Q: The target is the Hpt domain-containing protein from Jannaschia seohaensis.

Target sequence: MRAVLEIFRIEADQVIRAIETPLDDEGHAKAIHFLRSGALNLGLTSFAGQTEDLANIPREGRAKCGKILRQALDLSLSKIDLLNATA

Starting binder: SDEEVDALFNRVRRRLERYGPDKARFILGILYLFFGRAQYELSDVDDDEEFRRLFDRLADEFADRYIKDDEIREAVKRYAKYLKDAVRALQ

Structure prediction before any mutation:
């Protein structure tokens, strides 16, 4: 599981970089869908919700999503070890 | 449909049992990530022959990039190809 989480982090970073270009409506929606789907598969429900919050951001705000998404991803991955320890 | 995707991943999970529970879980996780990546990367490929070529190339490149263990890498390449029709159908 930890190795799969690391692969997701690498893949997600590439997609977040694409969001920062920024993407058009279709590209942004696809990028958000990828992030949300991967997050849900790995149990990162808070991160998945944050990706949904940014799905409908107007084009001029999309580049700023990258910093928000990186911070959210880093926080979610840090919490996964804590949740496993308390379960 | 979601039900068809669930059935597919259950069939793949059963085939992966021969690797033991830890390897099977890892391979399945990788295949799920690849499934999402393929949907993202190939969503605008109209030609079926081109889709099939690009899918196979993407599967090989994804496995080669992330998997060091030869057995696991070949399993990912092999079972990623089972996902091709499902990814196409979701377009």
């Amino acid at each position: 599981m930890r190795a799969v989480l690391e692969i997701f982090r690498i893949e997600a970073d590439q997609v977040i970089r694409a969001i920062e270009t920024p993407l058009d409506d279709e590209g942004h929606a696809k990028a958000i869908h990828f992030l949300r789907s991967g997050a849900l598969n790995l149990g990162l429900t808070s991160f998945a919700g944050q990706t949904e919050d940014l799905a409908n951001i107007p084009r001029e705000g999309r580049a700023k999503c990258g910093k928000i998404l990186r911070q959210a991803l880093d926080l979610s991955l840090s919490k996964i070890d804590l949740l496993n320890a308390t379960a | 449909s979601d039900e068809e995707v669930d059935a597919l991943f259950n069939r793949v999970r059963r085939r992966l049992e021969r690797y033991g529970p830890d390897k099977a879980r890892f391979i399945l996780g990788i295949l799920y990530l690849f499934f999402g990546r393929a949907q993202y990367e190939l969503s605008d490929v109209d030609d079926d022959e081109e889709f099939r070529r690009l899918f196979d190339r993407l599967a090989d490149e994804f496995a080669d990039r992330y998997i060091k263990d030869d057995e696991i890498r070949e399993a990912v390449k092999r079972y990623a190809k089972y996902l091709k029709d499902a990814v196409r159908a979701l377009q």

All structures and binding outcomes here are computed, and none is measured.

How does affinity compare if the starting binder takes Lys23Val, Ile30Tyr and Ser43Ala?

A: Predicted affinity is roughly unchanged, so the starting binder remains the working design. Tyr30 only grazes target Val4 and Ile7, whereas Ile30 packs against Ile7. Ala43 still leans on target Lys30 but lacks serine's hydrogen bond, and position 23 has no lasting contact either way. Binder Phe62 gains packing on target Ile7, perhaps offsetting these losses.

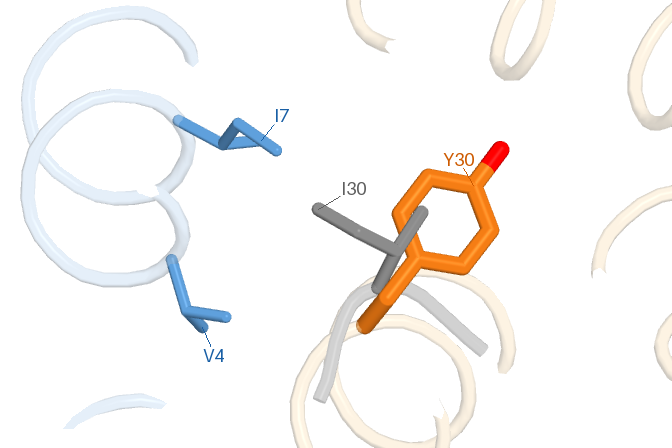
Binder Ile30Tyr beside target Val4 and Ile7, with the old side chain gray, the new one orange and target residues blue. Only one of the repeated predictions is pictured each time, with dashes for its possible hydrogen bonds; a bond that most other predictions lack is treated as absent in the text.

Q: Is the binder improved by Leu33Lys with Phe62Leu?

A: It appears not; predicted binding is far worse, with no reliable pose. In the working design, Leu33 on helix 2 rests on target Val4, Ile7 and Phe8, and Phe62 on helix 3 lies against target Glu11. A charged lysine probably suits that hydrophobic patch poorly, though Leu62 may contribute.

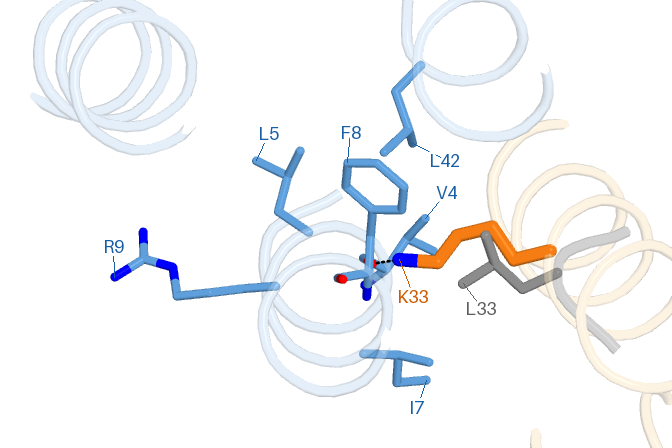
Binder Leu33Lys with target Val4, Ile7 and Phe8 among its neighbours.

Q: Is Leu33Ala with Tyr40Lys favourable or unfavourable?

A: Strongly unfavourable in the prediction, which finds no dependable placement. Alanine is too short to fill Leu33's space, and lysine removes the helix 2 ring that covers target Val15, Lys30 and Ala31, while bringing a like charge near that Lys30. Either could explain the loss.

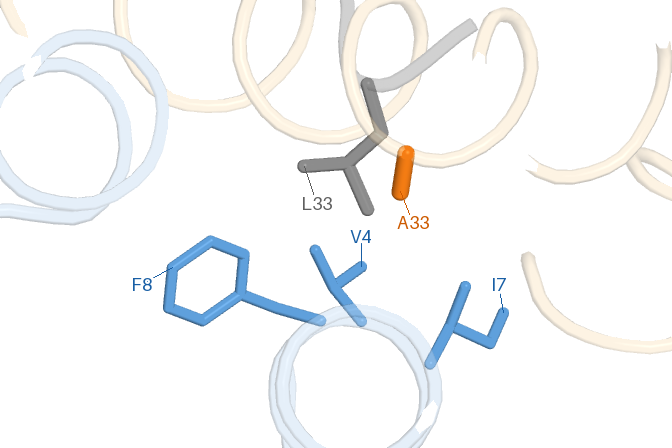
Binder Leu33Ala facing target Val4, Ile7 and Phe8.

Q: Leu33Lys, Arg37Gln and Arg65Ile: keep or toss?

A: Toss; modelled binding falls sharply and the pose becomes uncertain. Binder Arg37 and Arg65 both form salt bridges with target Glu11, which neutral replacements cannot do. With lysine again at position 33, their share of the damage is unclear.

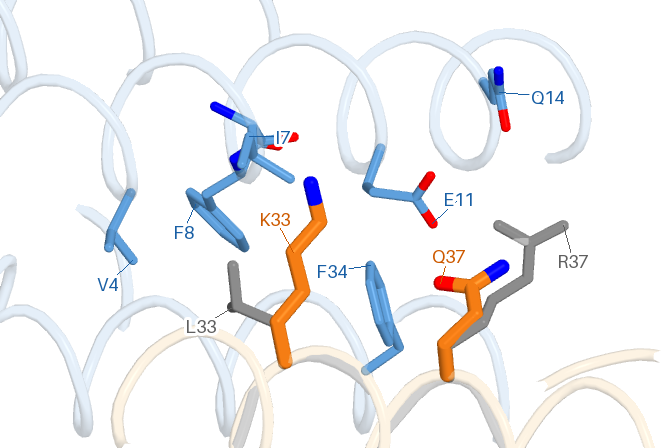
Binder Leu33Lys and Arg37Gln, overlaid on the earlier pose, near target Val4, Ile7, Phe8 and Glu11.

Q: Can Phe26Leu with Phe62Ala be regarded as beneficial?

A: No, the pair is predicted to be very detrimental, leaving no trustworthy pose. Phe26 on helix 2 packs against target Ala3 and Val4, and Phe62 against target Glu11. Shrinking both plausibly removes contact surface or loosens the binder's own packing, but their effects cannot be separated here.

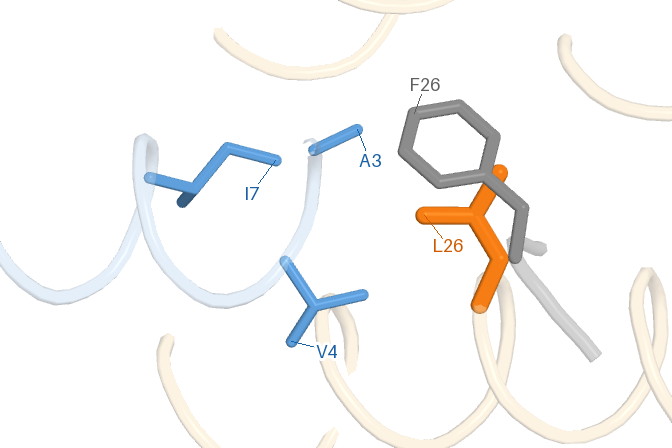
Binder Phe26Leu next to target Ala3, Val4 and Ile7.

Q: Is binding better after Tyr32Arg and Ala89Leu, or not?

A: Far better, by prediction, and this mutant becomes the working design. On helix 2, Arg32 preserves tyrosine's packing against target Asn41 and adds a hydrogen bond, as suits a long donor beside an amide. Position 89 on helix 4 has no consistent target contact, and binder Ile30 loses its packing on target Ile7. Arg32 is the likelier contributor, though it is not tested alone.

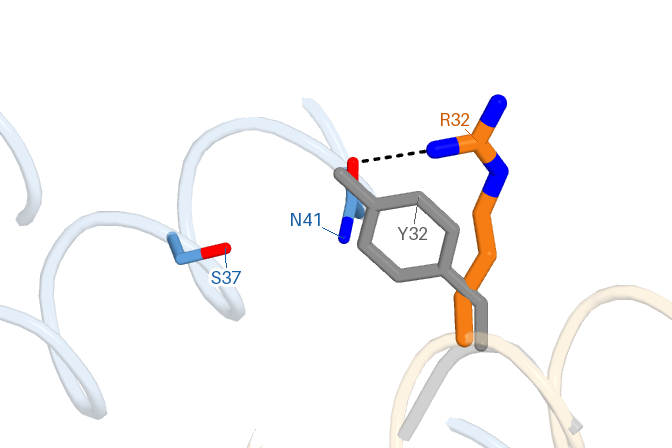
Binder Tyr32Arg alongside target Ser37 and Asn41.

Q: Imagine the working design with Leu33Asp and Tyr40Trp. How does its affinity compare?

A: Expected affinity is much lower, and no pose is convincing. Aspartate puts a short, charged group where leucine meets the target's hydrophobic patch. Tryptophan may crowd the site where Tyr40 now touches target Phe34 as well as Val15, Lys30 and Ala31, but Asp33 could account for the loss by itself.

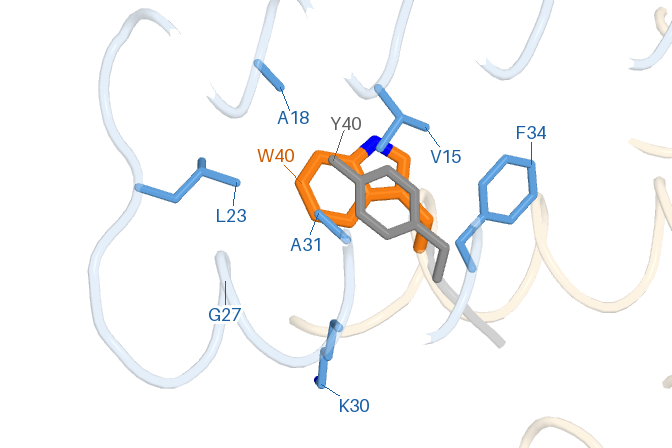
Binder Tyr40Trp among target residues including Val15, Lys30, Ala31 and Phe34.

Q: Do Gln39Asn and Gln91Ser improve the binder?

A: It appears not; predicted binding holds level, and the working design stays. Both glutamines, on helix 2 and at the chain's end, merely brush target His33, and their shorter replacements lose steady contact. Binder Arg25 gains packing on target Met1, while Ser43 loses its packing on target Lys30. Arg32's hydrogen bond to target Asn41 also disappears, so that bond may not explain the earlier gain.

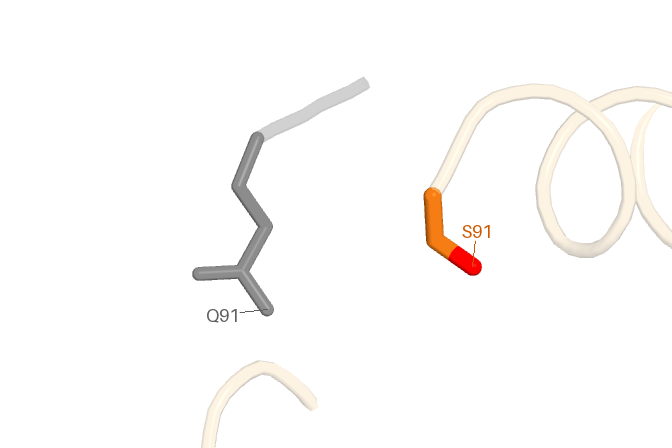
Binder Gln91Ser, with the old binder overlaid on the new pose and no target residue near enough to draw.

Q: Are Arg25Asn, Gln39Glu and Leu89Ala together favourable or unfavourable?

A: Favourable in the model, and all three enter the working design. Glu39 turns a glancing contact with target His33 into a hydrogen bond, plausibly because a carboxylate is a strong acceptor for histidine. Position 25 skims target Met1 before and after, and position 89 stays clear of the target. Glu39 offers the most visible explanation, without being isolated, and Leu89 is evidently dispensable.

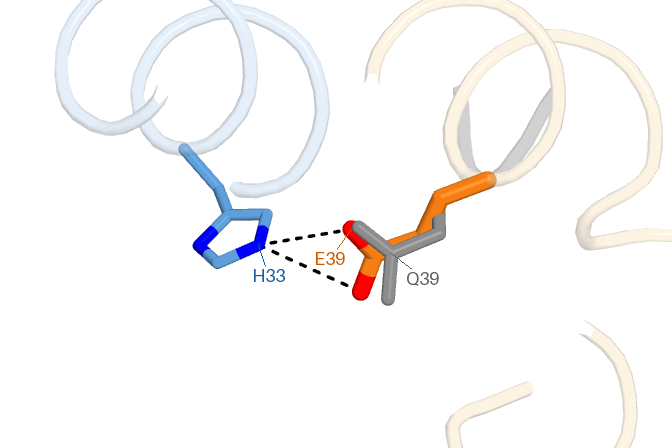
Binder Gln39Glu beside target His33.

Q: Keep or toss Ile30Val, Ser43Leu and Tyr66Asp?

A: Toss; computed binding is far worse, with no credible pose. Tyr66 on helix 3 packs against target Ile7, Ile10 and Glu11 and hydrogen bonds to that glutamate, which aspartate would probably repel. Leucine also removes the hydrogen bond from loop residue Ser43 to target Lys30, and valine trims Ile30's light contact with target Val4 and Ile7. Asp66 is the leading suspect of the three.

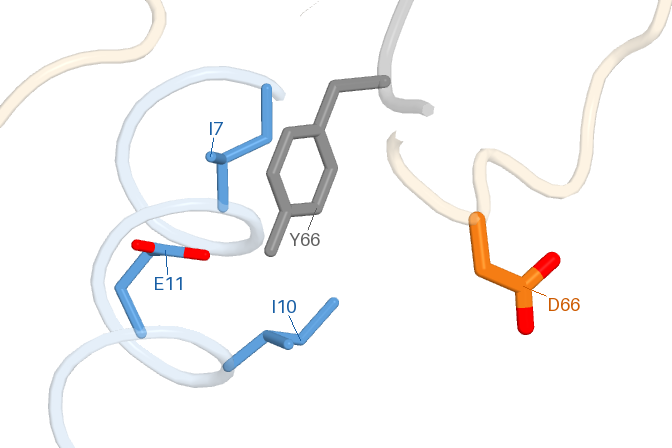
Binder Tyr66Asp, overlaid on the earlier pose, near target Ile7, Ile10 and Glu11.

Q: Are Arg15Glu and Phe26Leu beneficial for engaging the target?

A: Yes, they are predicted to be beneficial, and both are carried forward. Position 15 on helix 1 has no persistent target contact. Leu26 touches target Ala3 and Val4 more lightly than phenylalanine, while binder Ile30 regains its packing on target Ile7. These contacts do not fully explain the gain, but they come with a tolerated Leu26, pointing to Phe62Ala as the likelier problem in the earlier pair.

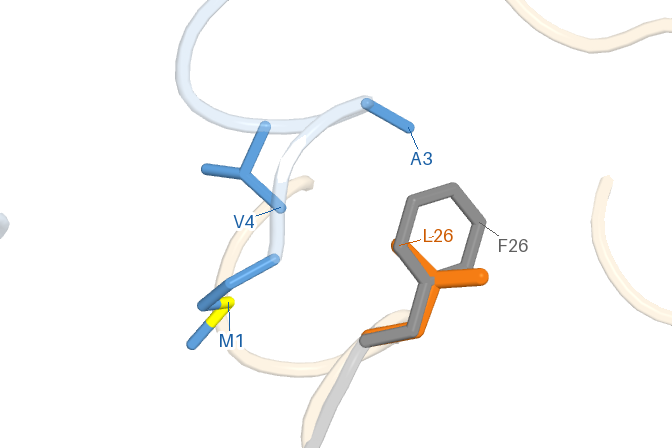
Binder Phe26Leu near target Met1, Ala3 and Val4.

Q: Is binding better after Leu33Lys, Glu39Arg and Ser43Tyr?

A: No, it is predicted to be much worse, and the placement is unreliable. Lysine again replaces the leucine on the target's hydrophobic patch. Arginine removes the carboxylate that bonds to target His33, and tyrosine puts a bulky ring where serine meets target Lys30. All three may hurt.

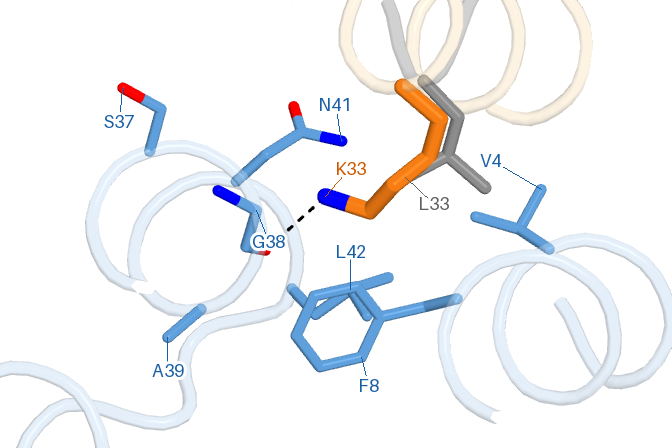
Binder Leu33Lys with target Val4, Phe8, Asn41 and Leu42 among the surrounding residues.

Q: How does affinity compare in a mutant carrying Leu33Val, Glu39Arg and Tyr66Lys?

A: Predicted affinity is lower, so the working design stands. Val33 touches target Phe8 and Glu11 but loses Val4 and Ile7, and Arg39 only brushes target His33. Lys66 retains packing on target Ile7 and Ile10 and forms a salt bridge with Glu11. Binder Arg37 stops packing on that glutamate, gaining a hydrogen bond to target Gln14 and contact with Phe34. The new contacts apparently fail to repay the losses.

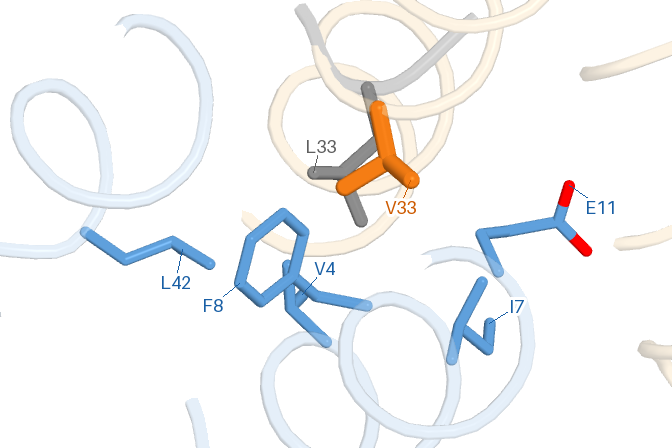
Binder Leu33Val near target Val4, Ile7, Phe8, Glu11 and Leu42.

Q: Is the binder improved by Arg37Asn and Ser43Gln?

A: It appears not; modelled binding worsens greatly, and no pose is secure. Asparagine has neither the charge nor the reach of Arg37, which packs against target Glu11 and forms a salt bridge with it. Glutamine may be too large for serine's place by target Lys30. Since an earlier mutant tolerates Ala43, losing serine's hydrogen bond seems a lesser cause than losing the arginine or adding bulk.

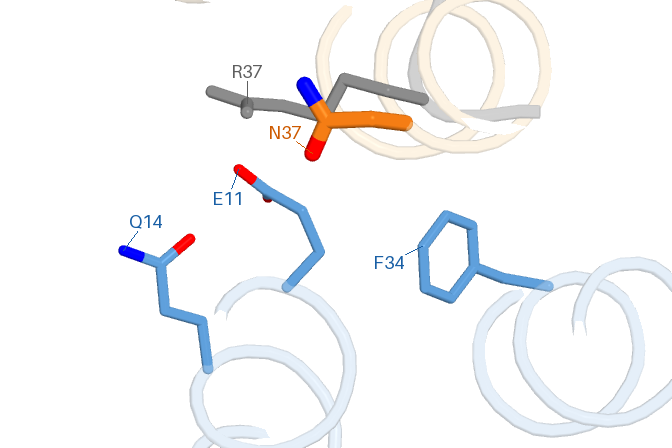
Binder Arg37Asn facing target Glu11, Gln14 and Phe34.

Q: Is Leu33Met with Arg65Ile favourable or unfavourable?

A: Neither; the prediction looks neutral, and the pair is not adopted. Flexible, hydrophobic methionine preserves the contacts with target Val4, Ile7 and Phe8 and also reaches Leu42. Arg65 on helix 3 by now only skims target Ile10 and Gln14, so little seems lost when isoleucine gives up those contacts.

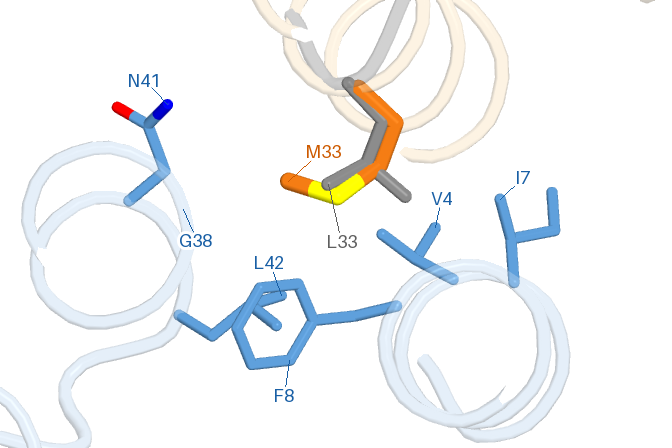
Binder Leu33Met among target residues including Val4, Ile7, Phe8 and Leu42.

Q: Asn25Gln, Gly29Thr and Tyr40Glu: keep or toss?

A: Toss; expected binding drops steeply, without a believable pose. Glutamate could in principle pair with target Lys30, but cannot replace the ring's cover over target Val15, Ala31 and Phe34. Threonine may also crowd target Val4, which Gly29 on helix 2 just touches. Asn25 has no stable target contact to lose.

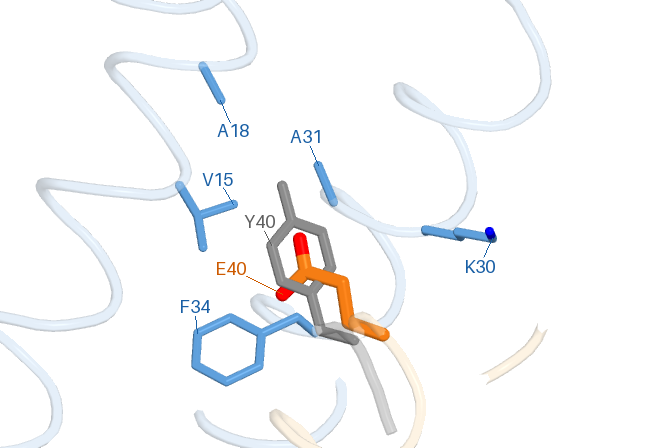
Binder Tyr40Glu near target Val15, Ala18, Lys30, Ala31 and Phe34.

Q: Can Ile30Ala with Leu33Phe be regarded as beneficial?

A: No, it is highly detrimental in the prediction, and the pose is in doubt. Alanine shortens the side chain that packs on target Ile7, while phenylalanine's rigid ring may not fit leucine's space against target Val4, Ile7 and Phe8. Hydrophobicity alone seems insufficient, though either substitution could be responsible.

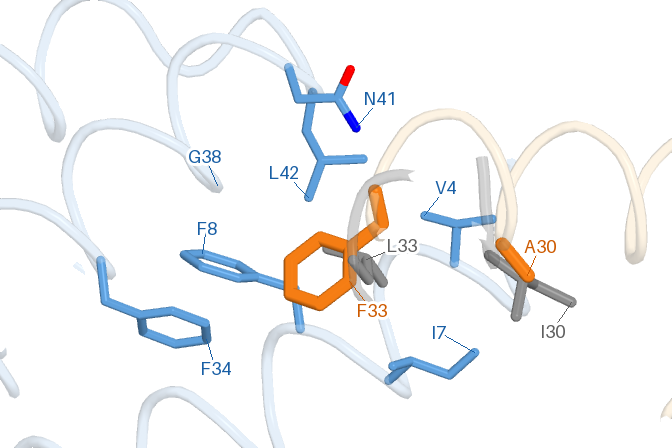
Binder Leu33Phe and Ile30Ala with target Val4, Ile7, Phe8 and Leu42 among their neighbours.

Q: Which design comes out best overall?

A: The working design with Arg15Glu, Arg25Asn, Phe26Leu, Tyr32Arg and Gln39Glu. It is predicted to bind far better than the start, with a confidently modelled interface.

Final binder: SDEEVDALFNRVRRELERYGPDKANLILGILRLFFGRAEYELSDVDDDEEFRRLFDRLADEFADRYIKDDEIREAVKRYAKYLKDAVRALQ

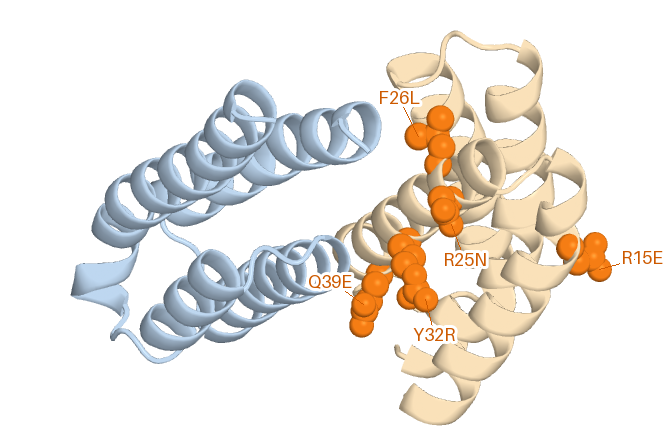
The whole final complex, with the target pale blue, the binder pale orange and side chains that differ from the start as orange spheres.

Q: What does this target want from a binder?

A: The predictions favor leucine or methionine at binder position 33, against target Val4, Ile7 and Phe8, with Ile30 packing alongside. Around target Glu11 they favor a positive Arg37, plus aromatic Phe62 and Tyr66, which also cover target Ile7. Binder Tyr40 suits the surface of target Val15, Lys30, Ala31 and Phe34, with a small residue, serine or alanine, at 43.

At the edges, they favor an acceptor such as Glu39 for target His33. Arg32 accompanies the largest predicted gain, although its contact with target Asn41 is not a firm part of the final interface. Binder Arg65 looks replaceable.

They argue against charged, smaller or aromatic residues at 33, losing the charge at 37, replacing Tyr40 or Tyr66, shrinking Phe62 and adding bulk at 43. Every mutant combines substitutions, so these preferences are inferred from recurring patterns.